Client: My target is a phasin domain-containing protein from Oceanospirillum: MNFFDQWVAECQKVAKTFTEATDWQAYESTGALVAGEAKLAEKAVQQQARFYADSADQVSQHCLAMVKKTDLANIAESNYSFFCEQQIRVSNLYLSALDLASEAKGLVDQHVNKAFTR

My starting binder is: DEFKEEMKKALDEFEKELFDKSEEMFDYIIKKLDKVIEKIEEEKEEEEDEDDDDSELKSLLISFLKNVLNHFTYNHDIAKFILKLLFDSLKALV

Here is the predicted structure of the unmutated complex.
């Protein structure tokens, strides 16, 4: 188990401790909303951890490829292309974070609608 | 009332622990990256009379890794901002 896998497991334990720390079930509609939102916060942290782990692998592979090349202009071009790809990955991570925020808002909207409709 | 205050305390503890874990991961990555950069800089200084292609390759590698460091720092600031938004929203419900 590497550092990132262990770190994710510890974050899951933190979220589990939170959901068990008080009787959220005594607040049936509110408790379920709070537990759902806590799960989205854990998911956001896990997406960041996955992003860092994948980035570390891609950096390592790129450094290994860089030292095998003999043309310095080719190396400079390859470094530029690497960061262009990383900008795309950051944009996709940002879009995923916006999806989580939208999902969190949806849970609130569903909770409010349930309170008014029965 | 008493339930409301208990819930606020549990949320504050949850927020603190997740932020602490996020800082732990960031510190781990930055420390590892800094050590790699430092080692390459030391090897470049020790090999001053190497041919120009080896020295230039080490310079490109150092520049690349320093840009990776800045990239990770930027992403960490975004991650903290997102967590703050989620927890501020959650605290407003309590």
């Amino acid at each position: 188990m590497n550092f990132f896998d262990q770190w994710v497991a510890e974050c899951q334990k933190v979220a589990k401790t939170f959901t068990e720390a008080t009787d959220w079930q005594a607040y049936e509609s509110t408790g379920a909303l709070v537990a759902g939102e806590a799960k989205l916060a854990e998911k956001a942290v896990q997406q960041q951890a996955r992003f860092y782990a994948d980035s570390a692998d891609q950096v390592s592979q790129h450094c290994l490829a860089m030292v095998k090349k003999t043309d310095l202009a080719n190396i400079a071009e390859s470094n530029y292309s690497f960061f262009c790809e990383q900008q795309i990955r950051v944009s996709n991570l940002y879009l995923s974070a916006l999806d989580l925020a939208s999902e969190a808002k949806g849970l609130v909207d569903q909770h409010v609608n349930k309170a008014f409709t029965r | 009332d008493e339930f409301k205050e208990e819930m606020k305390k549990a949320l504050d503890e949850f927020e603190k622990e997740l932020f602490d874990k996020s800082e732990e991961m960031f510190d781990y990555i930055i420390k590892k990256l800094d050590k790699v950069i430092e080692k390459i800089e030391e090897e470049k200084e020790e090999e001053e009379d190497e041919d120009d292609d080896d020295s230039e390759l080490k310079s490109l590698l150092i520049s690349f890794l320093k840009n990776v460091l800045n990239h990770f720092t930027y992403n960490h600031d975004i991650a903290k901002f997102i967590l703050k938004l989620l927890f501020d929203s959650l605290k407003a419900l309590v």

How does it sit?

Consultant: Two binder helices lie against a largely helical target. The first meets target W7, V14 and F18; the second runs past target C63, Y52 and A41. All structures and binding changes here are computed predictions, not observations. Residues are the binder's unless called the target's, and each trial builds on the incumbent, the best design so far.

Client: The first trial makes K4->Y and F87->R. K4 has no steady partner; F87 touches target A41. What is your best estimate for binding?

Consultant: It weakens, by this estimate. Neither new residue finds a steady partner. Trading a nonpolar ring contact for a charge may be the cost.

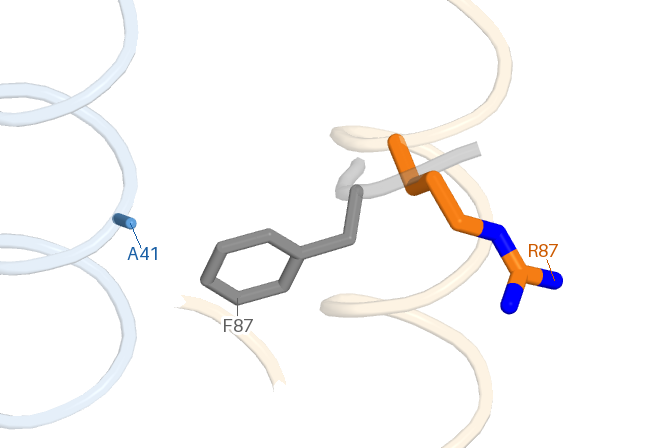
F87->R beside target A41, with the old side chain gray, the new one orange and target residues blue. Throughout, dashed lines are the polar contacts of just the one model drawn; the text counts only contacts that most of the models share.

Client: L11 touches target F18; K21 meets target W7 and C11 and salt-bridges target E10. Would L11->W with K21->R hurt?

Consultant: No real effect is predicted. W11 adds target E37 and A38, while R21 loses the salt bridge, so gain and loss may cancel.

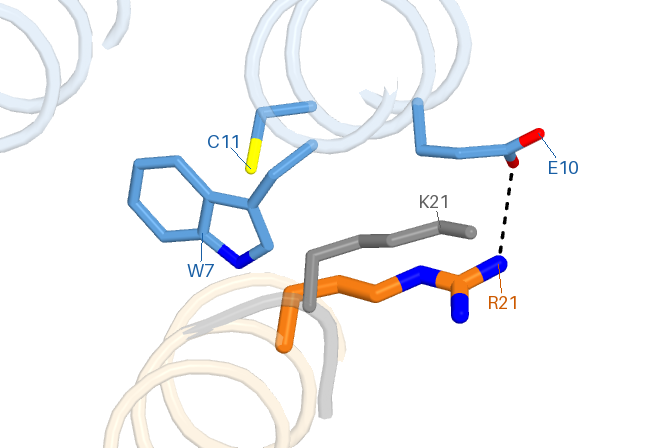
K21->R with target W7, E10 and C11.

Client: L18 touches target V14, and E24 sits near the like-charged target E10. Do L18->F and E24->D improve affinity?

Consultant: No, predicted affinity drops. F18 additionally reaches target C11 and V45, and D24 has no steady partner. K21 loses its salt bridge, perhaps displaced by the bulkier ring.

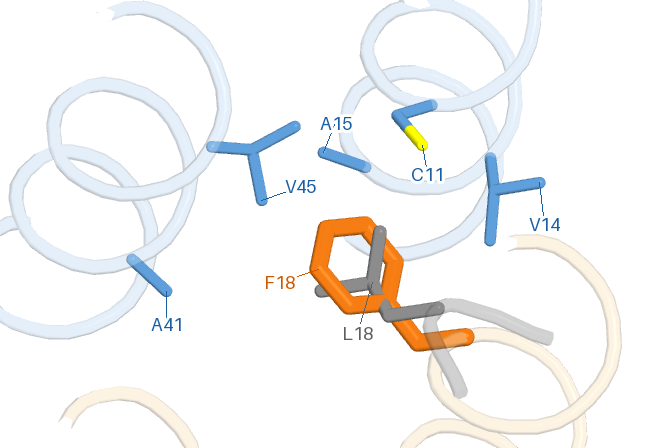
L18->F with target C11, V14 and V45.

Client: E6 hydrogen-bonds to target T22; F72 lies against target Y52 and S55. Does E6->D with F72->D weaken or strengthen association?

Consultant: Weakens it, in the model, and the pose shifts. D6 bonds to target Y27 instead, while D72 only grazes target S55 and V59. A small carboxylate probably cannot replace the ring's packing.

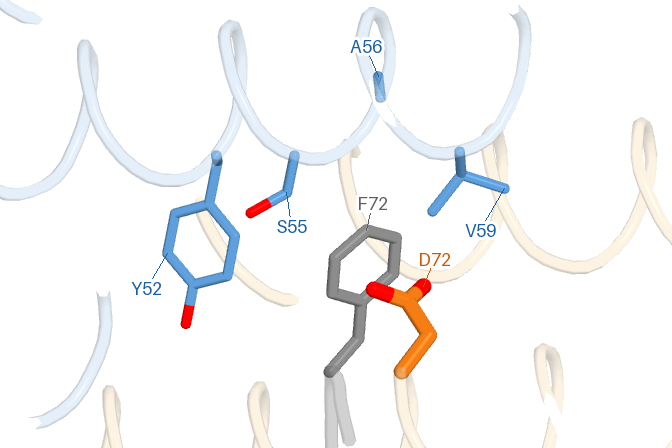
F72->D with target Y52, S55 and V59.

Client: F64 nestles among target H62, C63, M66, N79, F82 and F83; L65 brushes target V59 and C63. Your estimate for F64->T with L65->E?

Consultant: Weaker, by this estimate, with a shifted pose. T64 keeps only target N79, now hydrogen-bonded, and E65 skims target C63. That bond seemingly cannot repay the lost aromatic packing.

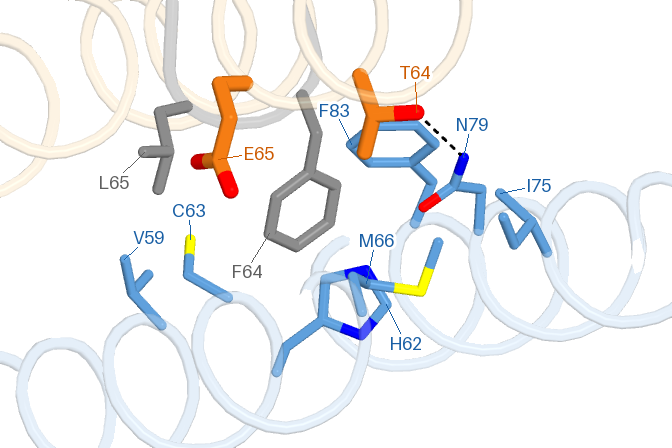
F64->T and L65->E with target C63, M66, N79 and F83.

Client: D1 has no steady partner, and L90 touches target V34 and E37. Would D1->W with L90->I hurt?

Consultant: No, likely no real effect. W1 stays unengaged, and I90 keeps target E37 but loses target V34. This spot appears to tolerate a similar aliphatic side chain.

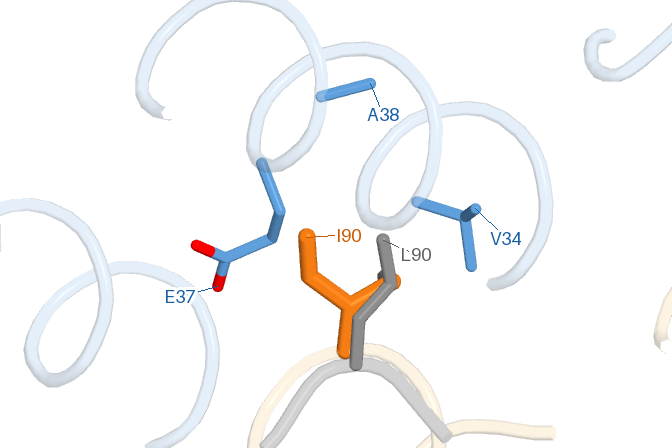
L90->I with target V34 and E37.

Client: A10 rests on target F18, and L18 on target V14. Do A10->T and L18->A improve affinity?

Consultant: No, predicted affinity drops sharply, and the binder cannot be placed reliably. Shrinking L18 may leave a hollow, or branched threonine may suit the helix poorly.

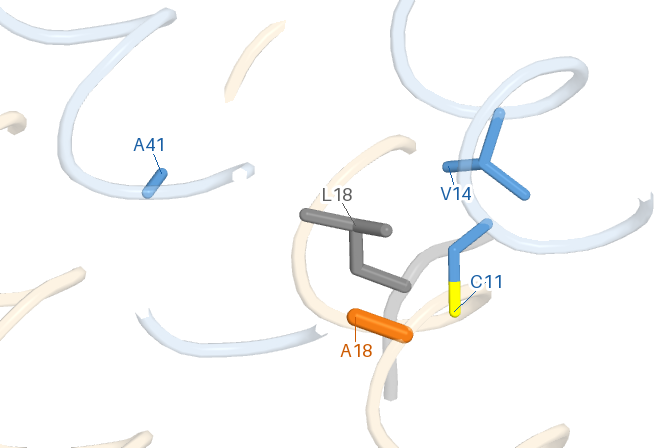
L18->A with target C11, V14 and A41.

Client: F14 contacts target V14, A15, F18 and A38; L93 contacts target L33 and V108. Does F14->K with L93->W weaken or strengthen association?

Consultant: Weakens it, as modelled, leaving the pose uncertain. Lysine plausibly suits that nonpolar pocket badly, though the large tryptophan could also contribute.

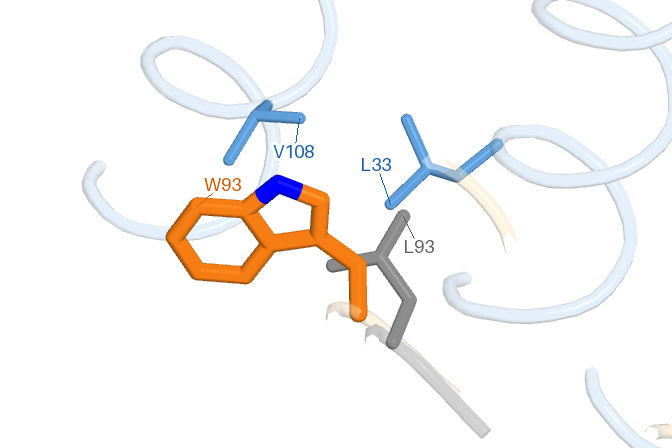
L93->W laid onto the incumbent's pose, with target L33 and V108.

Client: L61 touches target C63 and M66; H71 touches target Q86 and V90. Your estimate for L61->I with H71->F?

Consultant: Stronger, by this estimate, so both substitutions enter the incumbent. I61 keeps target M66, F71 keeps histidine's partners, and binder F14 and L18 gain target A41. A less polar ring may suit target V90, but credit cannot be divided.

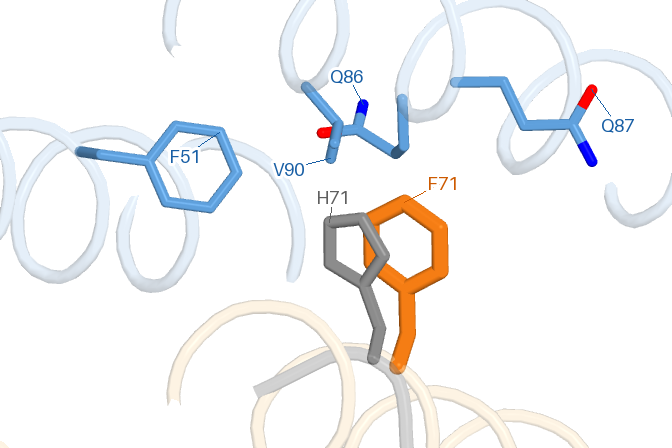
H71->F with target Q86 and V90.

Client: M7 touches target W24; V68 touches target V59 and F83. Would M7->L with V68->L hurt?

Consultant: Yes, it's predicted to hurt badly. Both keep their partners, and L7 adds target V34. Binder L18 loses target A41 and binder F64 loses target C63, hinting at disturbed packing, but contacts hardly explain so large a drop.

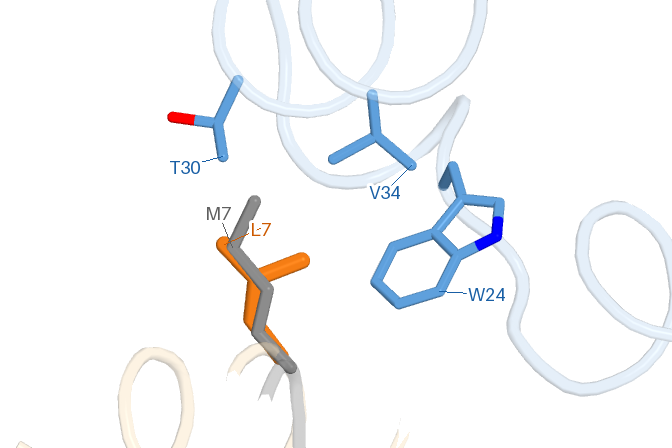
M7->L with target W24 and V34.

Client: F14 now meets target V14, A15, F18, A38 and A41; L18 meets target V14, A41 and V45. Do F14->H and L18->M improve affinity?

Consultant: No, computed affinity drops. H14 loses target A38 and A41, and M18 keeps only target V45. A smaller polar ring and a flexible chain probably fill this groove less well.

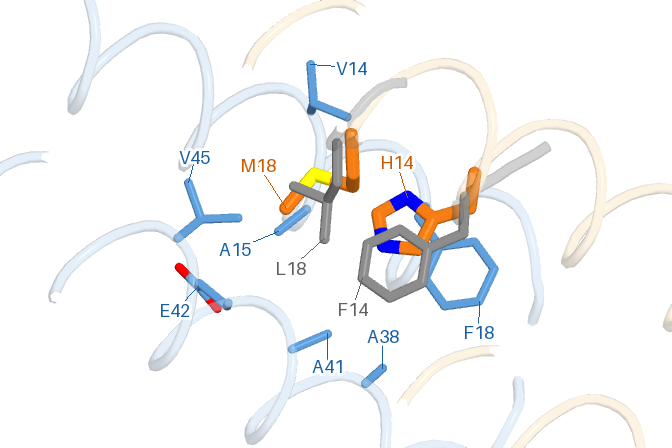
F14->H and L18->M with target V14, F18, A38, A41 and V45.

Client: A10 touches target F18 and W24; V68 touches target V59 and F83. Does A10->L with V68->F weaken or strengthen association?

Consultant: Weakens it, by prediction. Both retain their partners and F68 adds target S55, but binder F72 loses that contact and binder L83 loses target V45. Extra bulk may prop the surfaces apart.

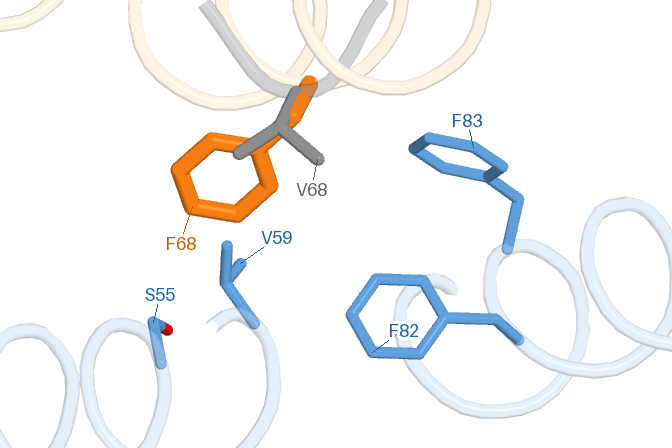
V68->F with target S55, V59 and F83.

Client: I61 touches target M66, and L93 touches target V108. Your estimate for I61->N with L93->E?

Consultant: Much weaker, by this estimate, with no dependable placement. Both put polar groups against nonpolar partners, so either could be responsible.

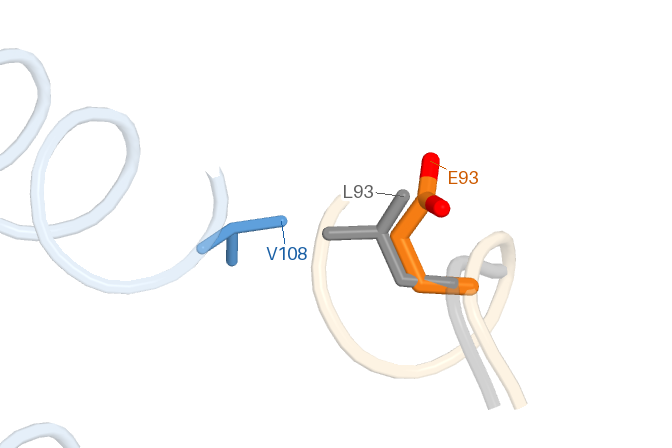
L93->E laid onto the incumbent's pose, with target V108.

Client: L65 touches target C63, and N67 touches target F83. Would L65->A with N67->D hurt?

Consultant: No, it should help, actually, and both are carried forward. A65 only brushes target C63, and D67 has no steady partner. The pose shifts, bringing binder L11 to target V34 and binder F14 to target E42. Less bulk may let the helices reseat, though the local contacts don't explain the gain.

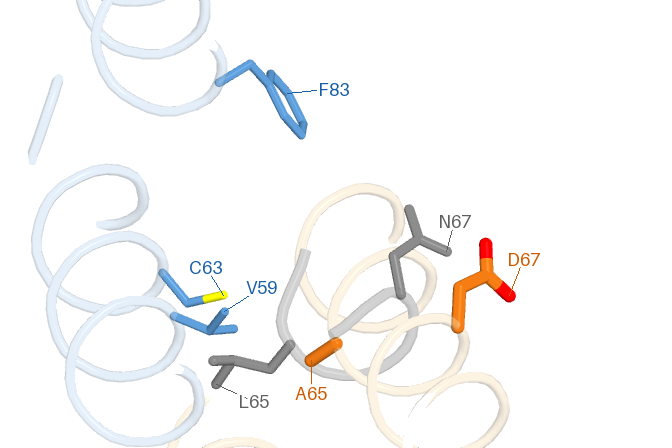
L65->A and N67->D with target V59, C63 and F83.

Client: E24 touches target F3 near target E10; I61 meets target C63, M66 and V67. Do E24->I and I61->V improve affinity?

Consultant: Yes, predicted affinity improves, and both join the incumbent. I24 merely grazes target F3, V61 keeps target C63 and V67, and binder K32 gains target A56. Removing the repulsion with target E10 may help, as may a smaller residue at 61.

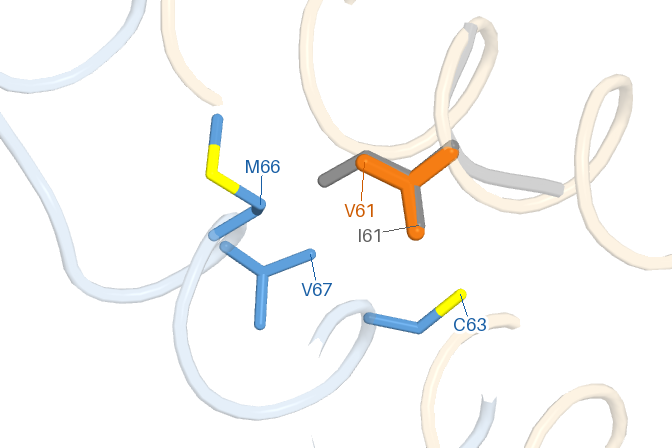
I61->V with target C63, M66 and V67.

Client: F14 meets target V14, F18, A38 and E42; I29 meets target Y52 and A53. Does F14->I with I29->L weaken or strengthen association?

Consultant: Weakens it greatly, in the model. The pose shifts, I14 keeps only target F18, and L29 moves to target A56. Alongside the lysine and histidine trials, this suggests position 14 needs a broad nonpolar ring.

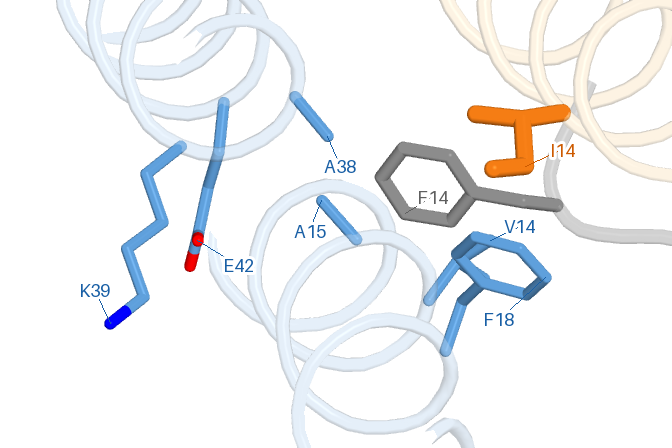
F14->I with target V14, F18, A38 and E42.

Client: F3 touches target A26; L18 touches target E42 and V45. Your estimate for F3->E with L18->I?

Consultant: Binding is preserved, by this estimate, so the incumbent stays. E3 has no steady partner and binder E6 loses its bond to target T22, while I18 retains leucine's contacts. The binder's tip seems dispensable, and isoleucine an adequate stand-in.

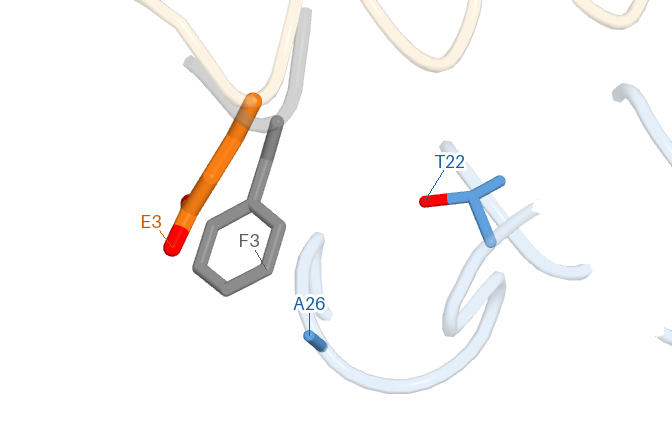
F3->E with target T22 and A26.

Client: Which design comes out best?

Consultant: The one carrying E24->I, L61->V, L65->A, N67->D and H71->F. It is predicted to bind far better than the start, with a confidently modelled interface: DEFKEEMKKALDEFEKELFDKSEIMFDYIIKKLDKVIEKIEEEKEEEEDEDDDDSELKSLVISFAKDVLNFFTYNHDIAKFILKLLFDSLKALV

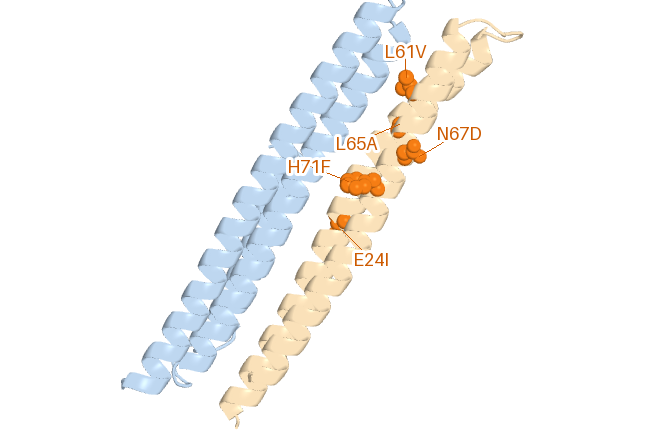
The final complex, target pale blue and binder pale orange, with side chains that differ from the start as orange spheres.

Client: What does this target want from a binder?

Consultant: Substitutions came in pairs, so single-position preferences are inferences. The predictions favor a long, mostly nonpolar face: F14 among target V14, F18 and A38, leucine or isoleucine at 18 against target V45, F64 by target C63 and F83, F72 on target Y52, and F87 by target A38. They favor compact side chains at 10, 65 and 68, valine or isoleucine at 61, and aliphatic residues at 90 and 93 near target V34. Beside target E10, they favor lysine or arginine at 21 and no acid at 24. They disfavor charge or lost bulk at the aromatic anchors, polar replacements at 61 or 93, and larger side chains at 10 and 68.